# Substitutions in a nanobody directed at a UPF0102 protein

A histidine projects from a helix of the target, UPF0102 protein F2851_02665 from Actinomycetota, offering a ring that can both pack against other side chains and form hydrogen bonds. Around it lie small alanines, a leucine, a glutamine and an arginine, with a strand and loops nearby. All structures and binding outcomes described here were predicted by computation, and none came from an assay.

Target sequence: MSTRMKKPGPKQRTGAFGESKTAEFVTDRGDEILDRNWRIREGEIDLVSLSRDGIFHFIEVKTRSSLAFGHPFEAINADKAHRMQRLALAWLATHGCLGCEYAIDVVAVLIAAEGTHTLEYRGNIL

Starting nanobody sequence: EVQLVESGGGLVQAGGSLRLSCAASGFTISIGLMDWYRQAPGKQRVVVASINLQGNILYSNSVKGRFTISRDNAKNTVYLQMNSLKPEDTAVYYCAAFGISYPGEISEYWGQGTQVTVSS

Computed backbone of the complex, before any changes:
Amino acid sequence: MSTRMKKPGPKQRTGAFGESKTAEFVTDRGDEILDRNWRIREGEIDLVSLSRDGIFHFIEVKTRSSLAFGHPFEAINADKAHRMQRLALAWLATHGCLGCEYAIDVVAVLIAAEGTHTLEYRGNIL
Amino acid sequence: EVQLVESGGGLVQAGGSLRLSCAASGFTISIGLMDWYRQAPGKQRVVVASINLQGNILYSNSVKGRFTISRDNAKNTVYLQMNSLKPEDTAVYYCAAFGISYPGEISEYWGQGTQVTVSS
């Protein structure tokens, strides 16, 4: 009996699309992807990569299909940024890399009505 | 035992300045996330400023340009220089440290808080 996969909803497909495009972007620049959707009790990291210069990148992906909800980068306040910091430190400690060089990055993926998209990468926002 | 001891709070007139200190023992501040939080009467405790182990700094929008977080790793002490104080800065200010328990568990440590009161 084969396992049946449920079709994802529109929000899930939008989020998965943004994460997939971000993974392609960082791989194209030479990063190694180390984790996706890494979870602990405090929250989730969307993507973890290691760049060729030895920097760990903890990447938050914000995907929108309309600017009516504001630009994706406008949703990051101080409390959210602090939570991203805590998650990054937890990942580094879990993988024996506490004290290693890292950056907190944000990616905005905007999907147009016609199905095209833009990707804006902002590195080291902290 | 981890202890965070705040000092430097008090009463100050609007437009004035205060410098808060947080002396840490049992915790090495250079390997953790060090924060100042504040809690105004009837409000939630919120982050005001944060400095990470790489020296990167975060401020809330309400204090950016007026407050400066810094640290002295040799003294194991974190500071908050508060300038151009406003009555809305009145709150209990807390030093916090977030360290990592193995395997990957976040430990949090809090000081007792120091009152800052800004009169108009």
């Amino acid at each position: 009996m084969s396992t049946r996969m449920k079709k994802p909803g529109p929000k899930q497909r939008t989020g998965a699309f943004g994460e997939s495009k971000t993974a392609e972007f960082v791989t194209d620049r030479g990063d190694e992807i180390l984790d996706r959707n890494w979870r602990i009790r405090e929250g989730e990291i969307d993507l973890v990569s290691l760049s060729r210069d030895g920097i760990f990148h903890f990447i938050e992906v914000k995907t929108r299909s309309s600017l009516a909800f504001g630009h994706p980068f406008e949703a990051i306040n101080a409390d959210k940024a602090h939570r991203m910091q805590r998650l990054a430190l937890a990942w580094l400690a879990t993988h024996g890399c506490l004290g290693c060089e890292y950056a907190i990055d944000v990616v905005a993926v905007l999907i147009a009505a016609e199905g095209t998209h833009t990707l804006e990468y902002r590195g080291n926002i902290l | 035992e981890v202890q965070l001891v705040e000092s430097g709070g008090g009463l100050v007139q609007a437009g004035g300045s205060l410098r808060l200190s947080c002396a840490a023992s049992g915790f090495t501040i250079s390997i953790g996330l060090m924060d100042w939080y504040r809690q105004a009467p009837g409000k939630q405790r919120v982050v005001v400023a944060s400095i990470n182990l790489q020296g990167n700094i975060l401020y809330s929008n309400s204090v950016k340009g007026r407050f400066t977080i810094s640290r002295d790793n040799a003294k194991n002490t974190v500071y908050l220089q508060m300038n151009s104080l406003k009555p809305e800065d009145t709150a209990v200010y807390y030093c916090a440290a977030f360290g990592i328990s193995y395997p990957g568990e976040i430990s949090e440590y809090w000081g007792q808080g120091t009152q800052v009161t800004v009169s108009s």

Residues are numbered sequentially along each chain, not by an antibody scheme. Each mutant of the nanobody was made from, and compared with, the best sequence so far, called the working design.

## Mutant 1: N52→H + G104→A

Binder N52, in CDR2, rested against target Q85, while G104 in CDR3 only grazed target A90 and T94. In predicted binding, the pair of substitutions made the nanobody far inferior to the starting design, which was kept. No reliable complex emerged. Both residues had grown, so crowding was possible, but neither could be singled out.

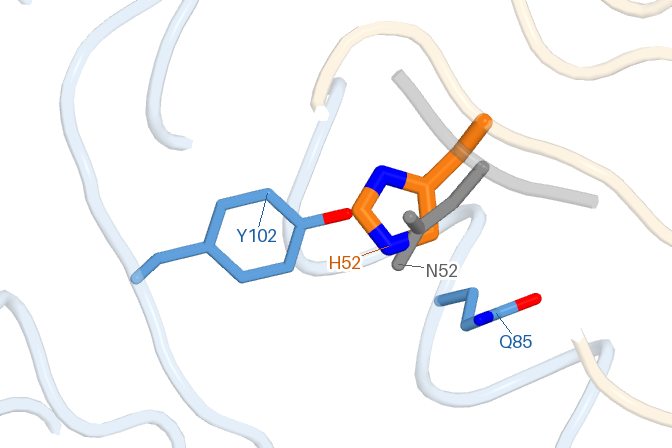
N52→H beside target Q85 and Y102, with the old side chain gray, the new one orange and target residues blue. Only one of the repeated predictions is pictured each time, with dashes for its possible hydrogen bonds; the discussion ignores those that don't recur across predictions.

## Mutant 2: L53→M + N56→Y

In CDR2, L53 touched target L89, and N56 lay against target L126 and hydrogen-bonded to its backbone. The computed call was that binding went sharply down, and the starting design stayed. The mutant could not be placed on the target with confidence, leaving no contacts to explain the loss.

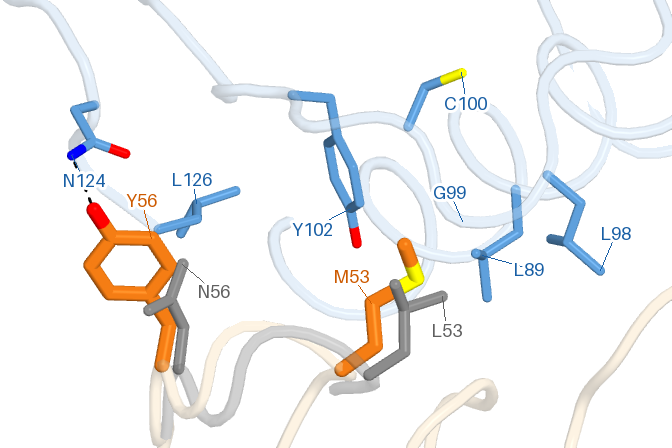
L53→M + N56→Y, with target residues including L89, Y102 and L126.

## Mutant 3: L33→I + S50→K

L33 in CDR1 sat against target H82 and Q85, and S50 in CDR2 brushed the same histidine. In the model, the substitutions appeared to compromise binding severely and were dropped. The bound arrangement was uncertain. A long, charged lysine may have fitted poorly beside the histidine, or isoleucine, which branches closer to the backbone than leucine, may have disturbed the packing.

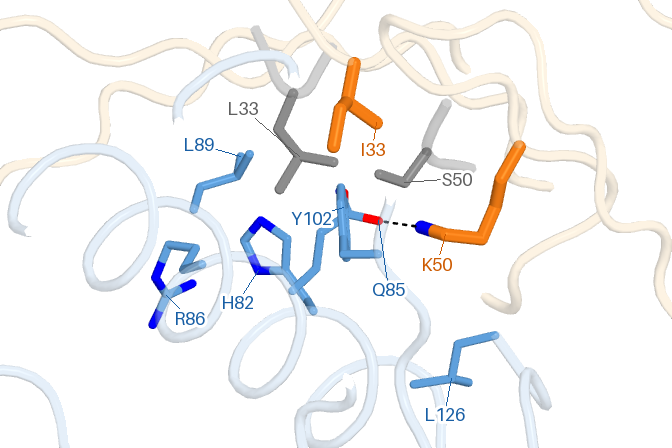
L33→I + S50→K, with target H82, Q85, R86 and L89.

## Mutant 4: N52→Y + L58→W

Within CDR2, N52 contacted target Q85, and L58 covered target A78, A81 and L126. Checked in silico, the mutant looked like a downgrade and was set aside. It gave no dependable binding geometry. Alanines let a partner approach a helix closely, so there may have been little room for tryptophan, although the tyrosine could also have contributed.

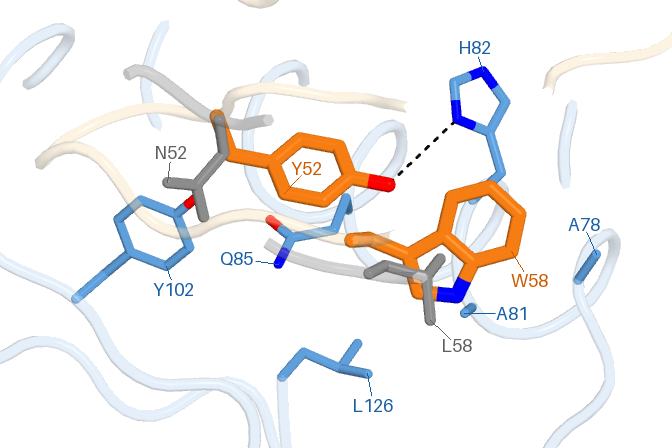
L58→W + N52→Y, with target A78, A81, Q85 and L126.

## Mutant 5: L58→F + E105→H

Binder L58, over target A78, A81 and L126, became phenylalanine, while E105 in CDR3, which had no persistent contact, became histidine. The variant was expected to lose affinity and was not kept. Its placement was unresolved, but a second setback with an aromatic residue at position 58 suggested that rings suited this patch poorly.

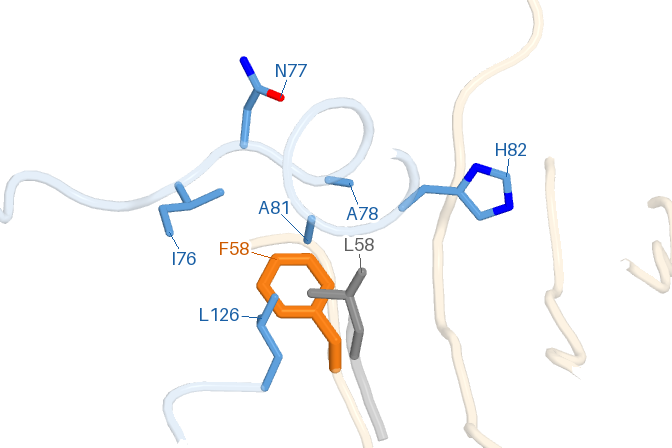
L58→F, with target A78, A81, H82 and L126.

## Mutant 6: I106→L + E108→D

In CDR3, I106 lay against target E42, R86 and A90, whereas E108 had no steady partner. By prediction, these substitutions made the binder far superior to the starting design, and the mutant became the working design.

L106 settled on target A90 and A93, and D108 formed a salt bridge with target R86. Elsewhere, binder L33 and F98 both gained contact with target L89, F98 left target H82, and framework V47 moved from target A78 and D79 to that histidine. The shorter aspartate may have held its charge in a better place for the arginine, while leucine fitted the flat alanine surface. Neither substitution was tried alone, so the credit belonged to the pair.

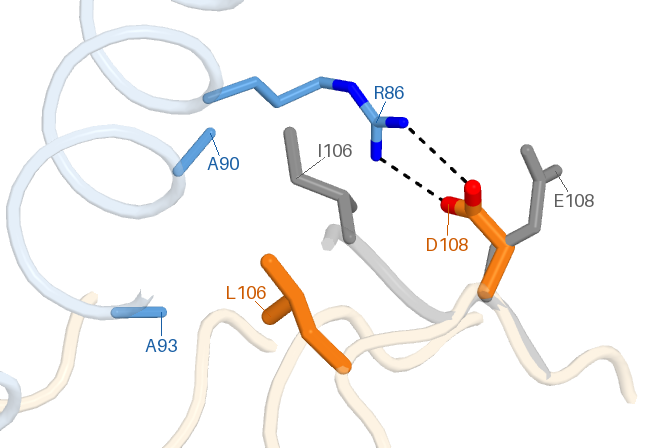
I106→L + E108→D, with target R86, A90 and A93 and the old binder laid onto the new pose.

## Mutant 7: N52→Y + Q54→M

In the new working design, N52 touched target Q85 and hydrogen-bonded to target Y102. Its CDR2 neighbor Q54 leaned on that tyrosine and bonded to its backbone. Predicted binding went steeply down, and the pair was discarded. Y52 met target H82 and Q85, and M54 met target E101 and Y102, but the hydrogen bonds were gone. Added packing apparently could not replace the bonding of the amides.

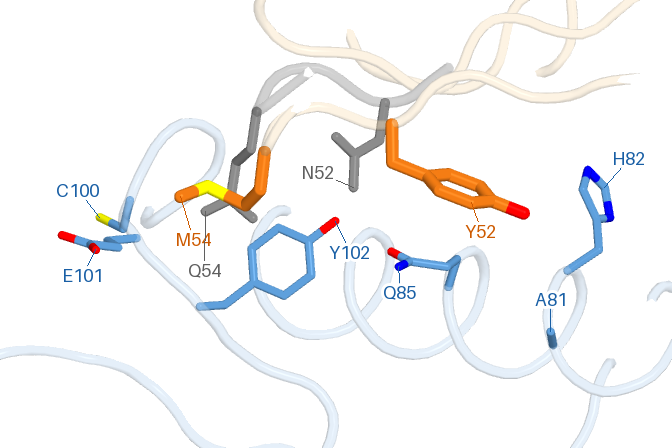
N52→Y + Q54→M, with target H82, Q85, E101 and Y102.

## Mutant 8: Q54→N + I100→L

Binder Q54 bonded to the backbone of target Y102, and I100 in CDR3 skimmed target L98. The calculation suggested that the substitutions compromised binding, so the working design stood.

N54 kept the hydrogen bond, L100 reached target A93 and L98, and binder N56 gained a bond to the backbone of target L126. Binder L33, however, lost target L89. With more apparently gained than lost, the contacts did not readily explain the decline.

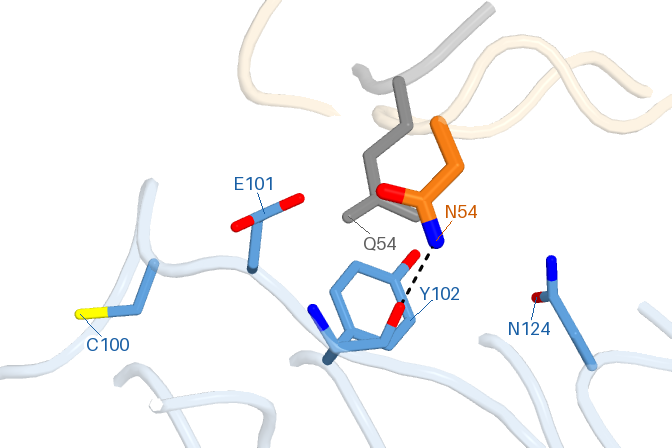
Q54→N, with target C100, E101, Y102 and N124.

## Mutant 9: S50→V + F98→I

Binder S50 lightly touched target H82, while F98 in CDR3 lay across target R86 and L89. In silico, this looked like a major downgrade, and it was not adopted. No trustworthy complex was obtained. Isoleucine may have failed to cover the helix as the broad phenyl ring had, or valine may have crowded the histidine.

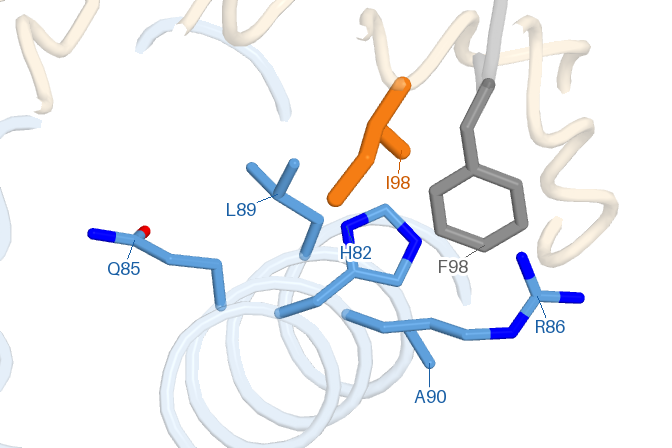
F98→I, with target H82, Q85, R86, L89 and A90.

## Mutant 10: L33→I + Q54→N

Binder L33 contacted target Q85 and L89, and Q54 held the backbone of target Y102. The variant was predicted to lose much affinity and was dropped. It had no well-defined position on the target. Both mutants carrying I33 had now fared badly, hinting that leucine's shape mattered, though each included another change.

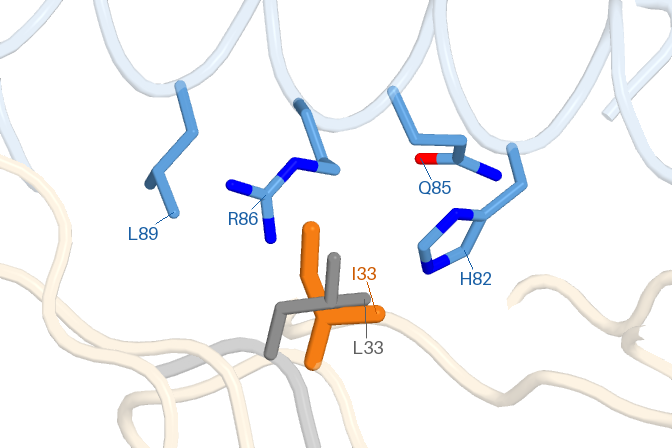
L33→I, with target H82, Q85, R86 and L89.

## Mutant 11: D35→L + L106→F

D35 in CDR1 touched and hydrogen-bonded to target H82, while binder L106 rested on target A90 and A93. In modelled binding, the mutant was far inferior to the working design, which was retained. No convincing arrangement was found. Leucine's side chain cannot hydrogen-bond to histidine, which was a plausible cause, and phenylalanine may also have been too bulky against the alanines.

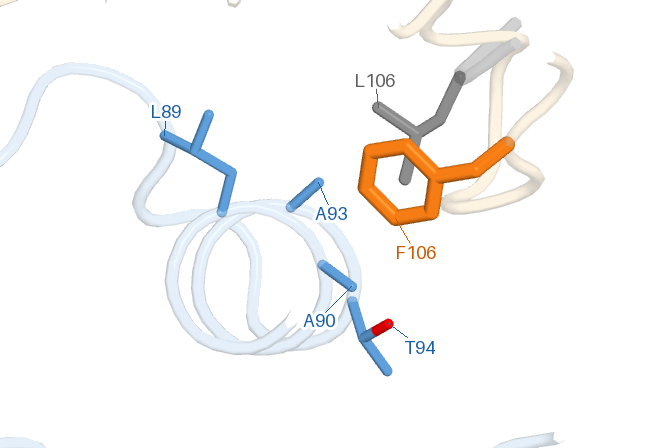
L106→F, with target L89, A90, A93 and T94.

## Mutant 12: N56→Y + L58→I

In CDR2, N56 touched target L126, and L58 lay over target A78, A81 and H82. The computed call was that binding went up, and both substitutions entered the working design.

Y56 and I58 kept the same partners, and binder F98 gained target A90. Tyrosine may have offered the target leucine a broader nonpolar face, while isoleucine adjusted the fit to the helix without adding bulk. Y56 had also appeared in mutant 2, showing that a losing pair need not rule out both of its members.

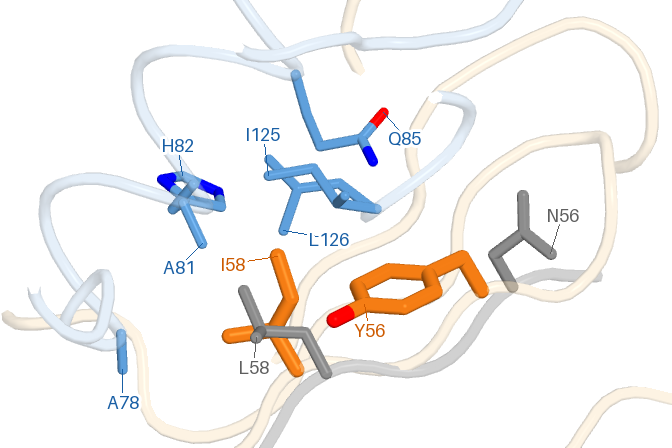
L58→I + N56→Y, with target A78, A81, H82 and L126.

## Mutant 13: I31→L + Q54→N

I31 in CDR1 made glancing contact with target L89 and G99. Binder Q54 lay along target E101 and Y102, bonding to the latter's backbone. In the model, the pair appeared to weaken binding greatly and was rejected.

L31 had no lasting contact, and N54 kept the bond but lost the packing. Binder F98 left target A90, although binder L53, I100 and L106 gained contacts. Asparagine, a methylene shorter than glutamine, perhaps spanned the gap to the strand less comfortably.

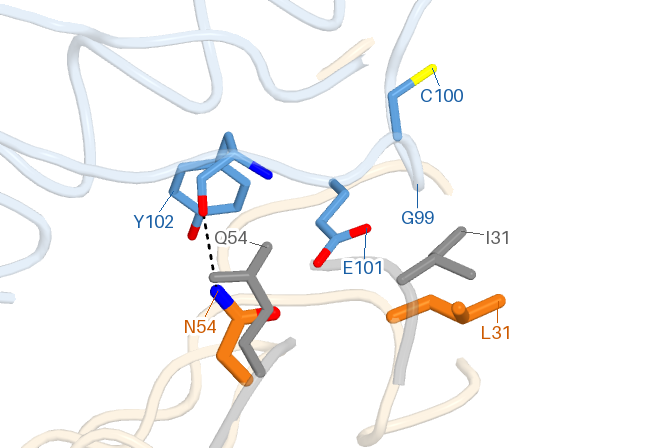
Q54→N + I31→L, with target G99, C100, E101 and Y102.

## Mutant 14: Q54→N + P103→A

Binder Q54, against target E101 and Y102, was changed along with P103, a CDR3 residue with no regular target contact. Checked computationally, the mutant looked like a large downgrade and was left behind.

N54 still touched and bonded to target Y102 but no longer reached E101. Binder L33 traded target L89 for H82 and R86, binder L53 picked up that leucine, and binder V47 lost the histidine. The shorter amide may have shifted the interface, or removing proline may have loosened CDR3.

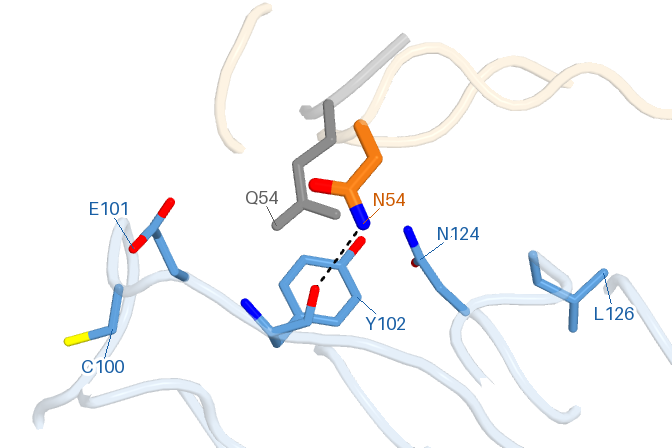
Q54→N, with target E101, Y102, N124 and L126.

## Mutant 15: Q54→N + I100→L

The substitutions of mutant 8 recurred in the current working design, where Q54 engaged target E101 and Y102 and I100 grazed target L98. The variant was expected to lose considerable affinity and was not carried forward.

L100 again reached target A93 and L98, and binder L106 gained that alanine, but N54 retained only its backbone bond. Binder I58 lost target H82, and binder F98 lost target A90. The gains seemingly failed to offset poorer packing elsewhere.

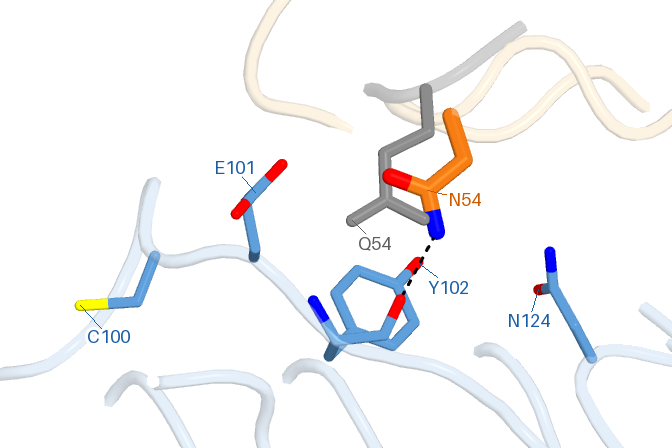
Q54→N beside target C100, E101, Y102 and N124.

## Mutant 16: Q54→F + Y56→M

Binder Q54 hydrogen-bonded to the target strand at Y102, and binder Y56 rested on target L126. In predicted binding, the mutant was far inferior, leaving the working design unchanged.

F54 still touched target E101 and Y102, and M56 still touched target L126, but the hydrogen bond disappeared. Binder I58 slipped from target H82 to L126, and binder F98 lost target A90. Losing the bond probably contributed, as in mutant 7.

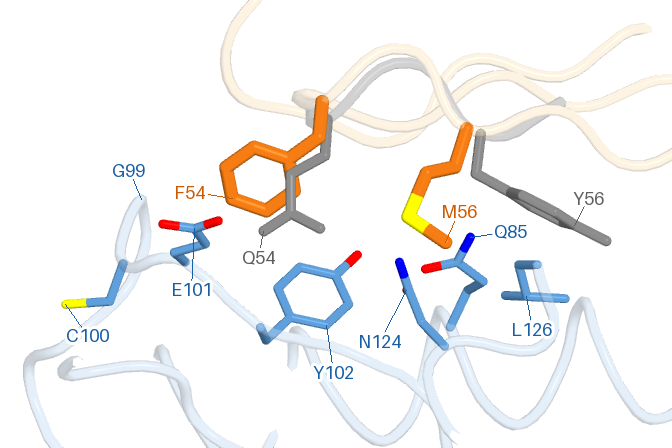
Q54→F + Y56→M, with target E101, Y102 and L126.

## Mutant 17: L53→M + I100→L

Binder L53 now sat against target G99 and Y102, while binder I100 just reached target L98. According to the calculation, the substitutions appeared to compromise binding, and they were not kept.

M53 preserved its partners, and L100 met target A93 and L98. Binder L33 exchanged target L89 for R86, and binder I58 lost target H82. Every mutant with L100 had gained local contact while losing some elsewhere, possibly because it nudged the binder, though it was never tested alone.

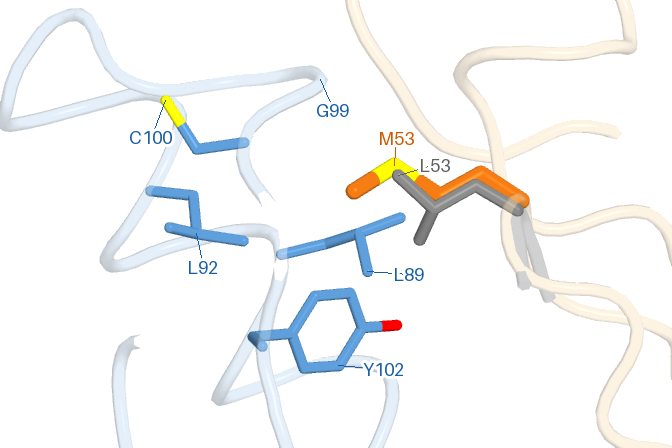
L53→M, with target L89, G99 and Y102.

## The final design and what the target favored

The best design was mutant 12, carrying N56→Y + L58→I + I106→L + E108→D. Its predicted binding was far better than that of the starting nanobody, and its interface was modelled with confidence.

Final sequence: EVQLVESGGGLVQAGGSLRLSCAASGFTISIGLMDWYRQAPGKQRVVVASINLQGYIIYSNSVKGRFTISRDNAKNTVYLQMNSLKPEDTAVYYCAAFGISYPGELSDYWGQGTQVTVSS

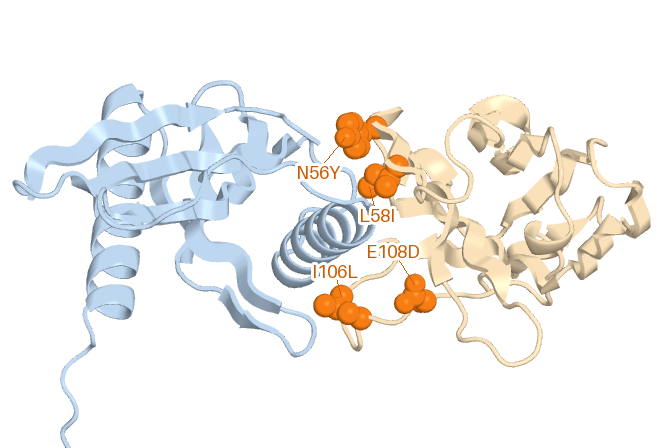
The final complex, with the target pale blue, the binder pale orange and side chains that differ from the start as orange spheres.

Along the target helix, the predictions favored nonpolar packing combined with well-placed carboxylates. Binder L33, V47, I58, F98 and L106 covered the face running from target A78 to A90, while binder D35 hydrogen-bonded to target H82 and binder D108 paired with target R86.

At the strand, they favored amides: binder N52 bonded to target Q85 and Y102, and binder Q54 reached that tyrosine's backbone. Nonpolar and aromatic side chains met the loops, with binder L53 on target G99, binder Y56 on target L126, and the binder's own Y102 on target G96 and L98.

Because substitutions came in pairs, the cautions were inferences. The predictions disfavored mutants that replaced binder Q54, even with asparagine, put rings at positions 52 or 58, enlarged S50, or gave up L33, D35, L53, F98 or I100. Extra contacts alone were a poor guide. The favored designs kept the hydrogen bonds to target H82 and Y102, offered target R86 an aspartate, and met the helix alanines with leucine or isoleucine.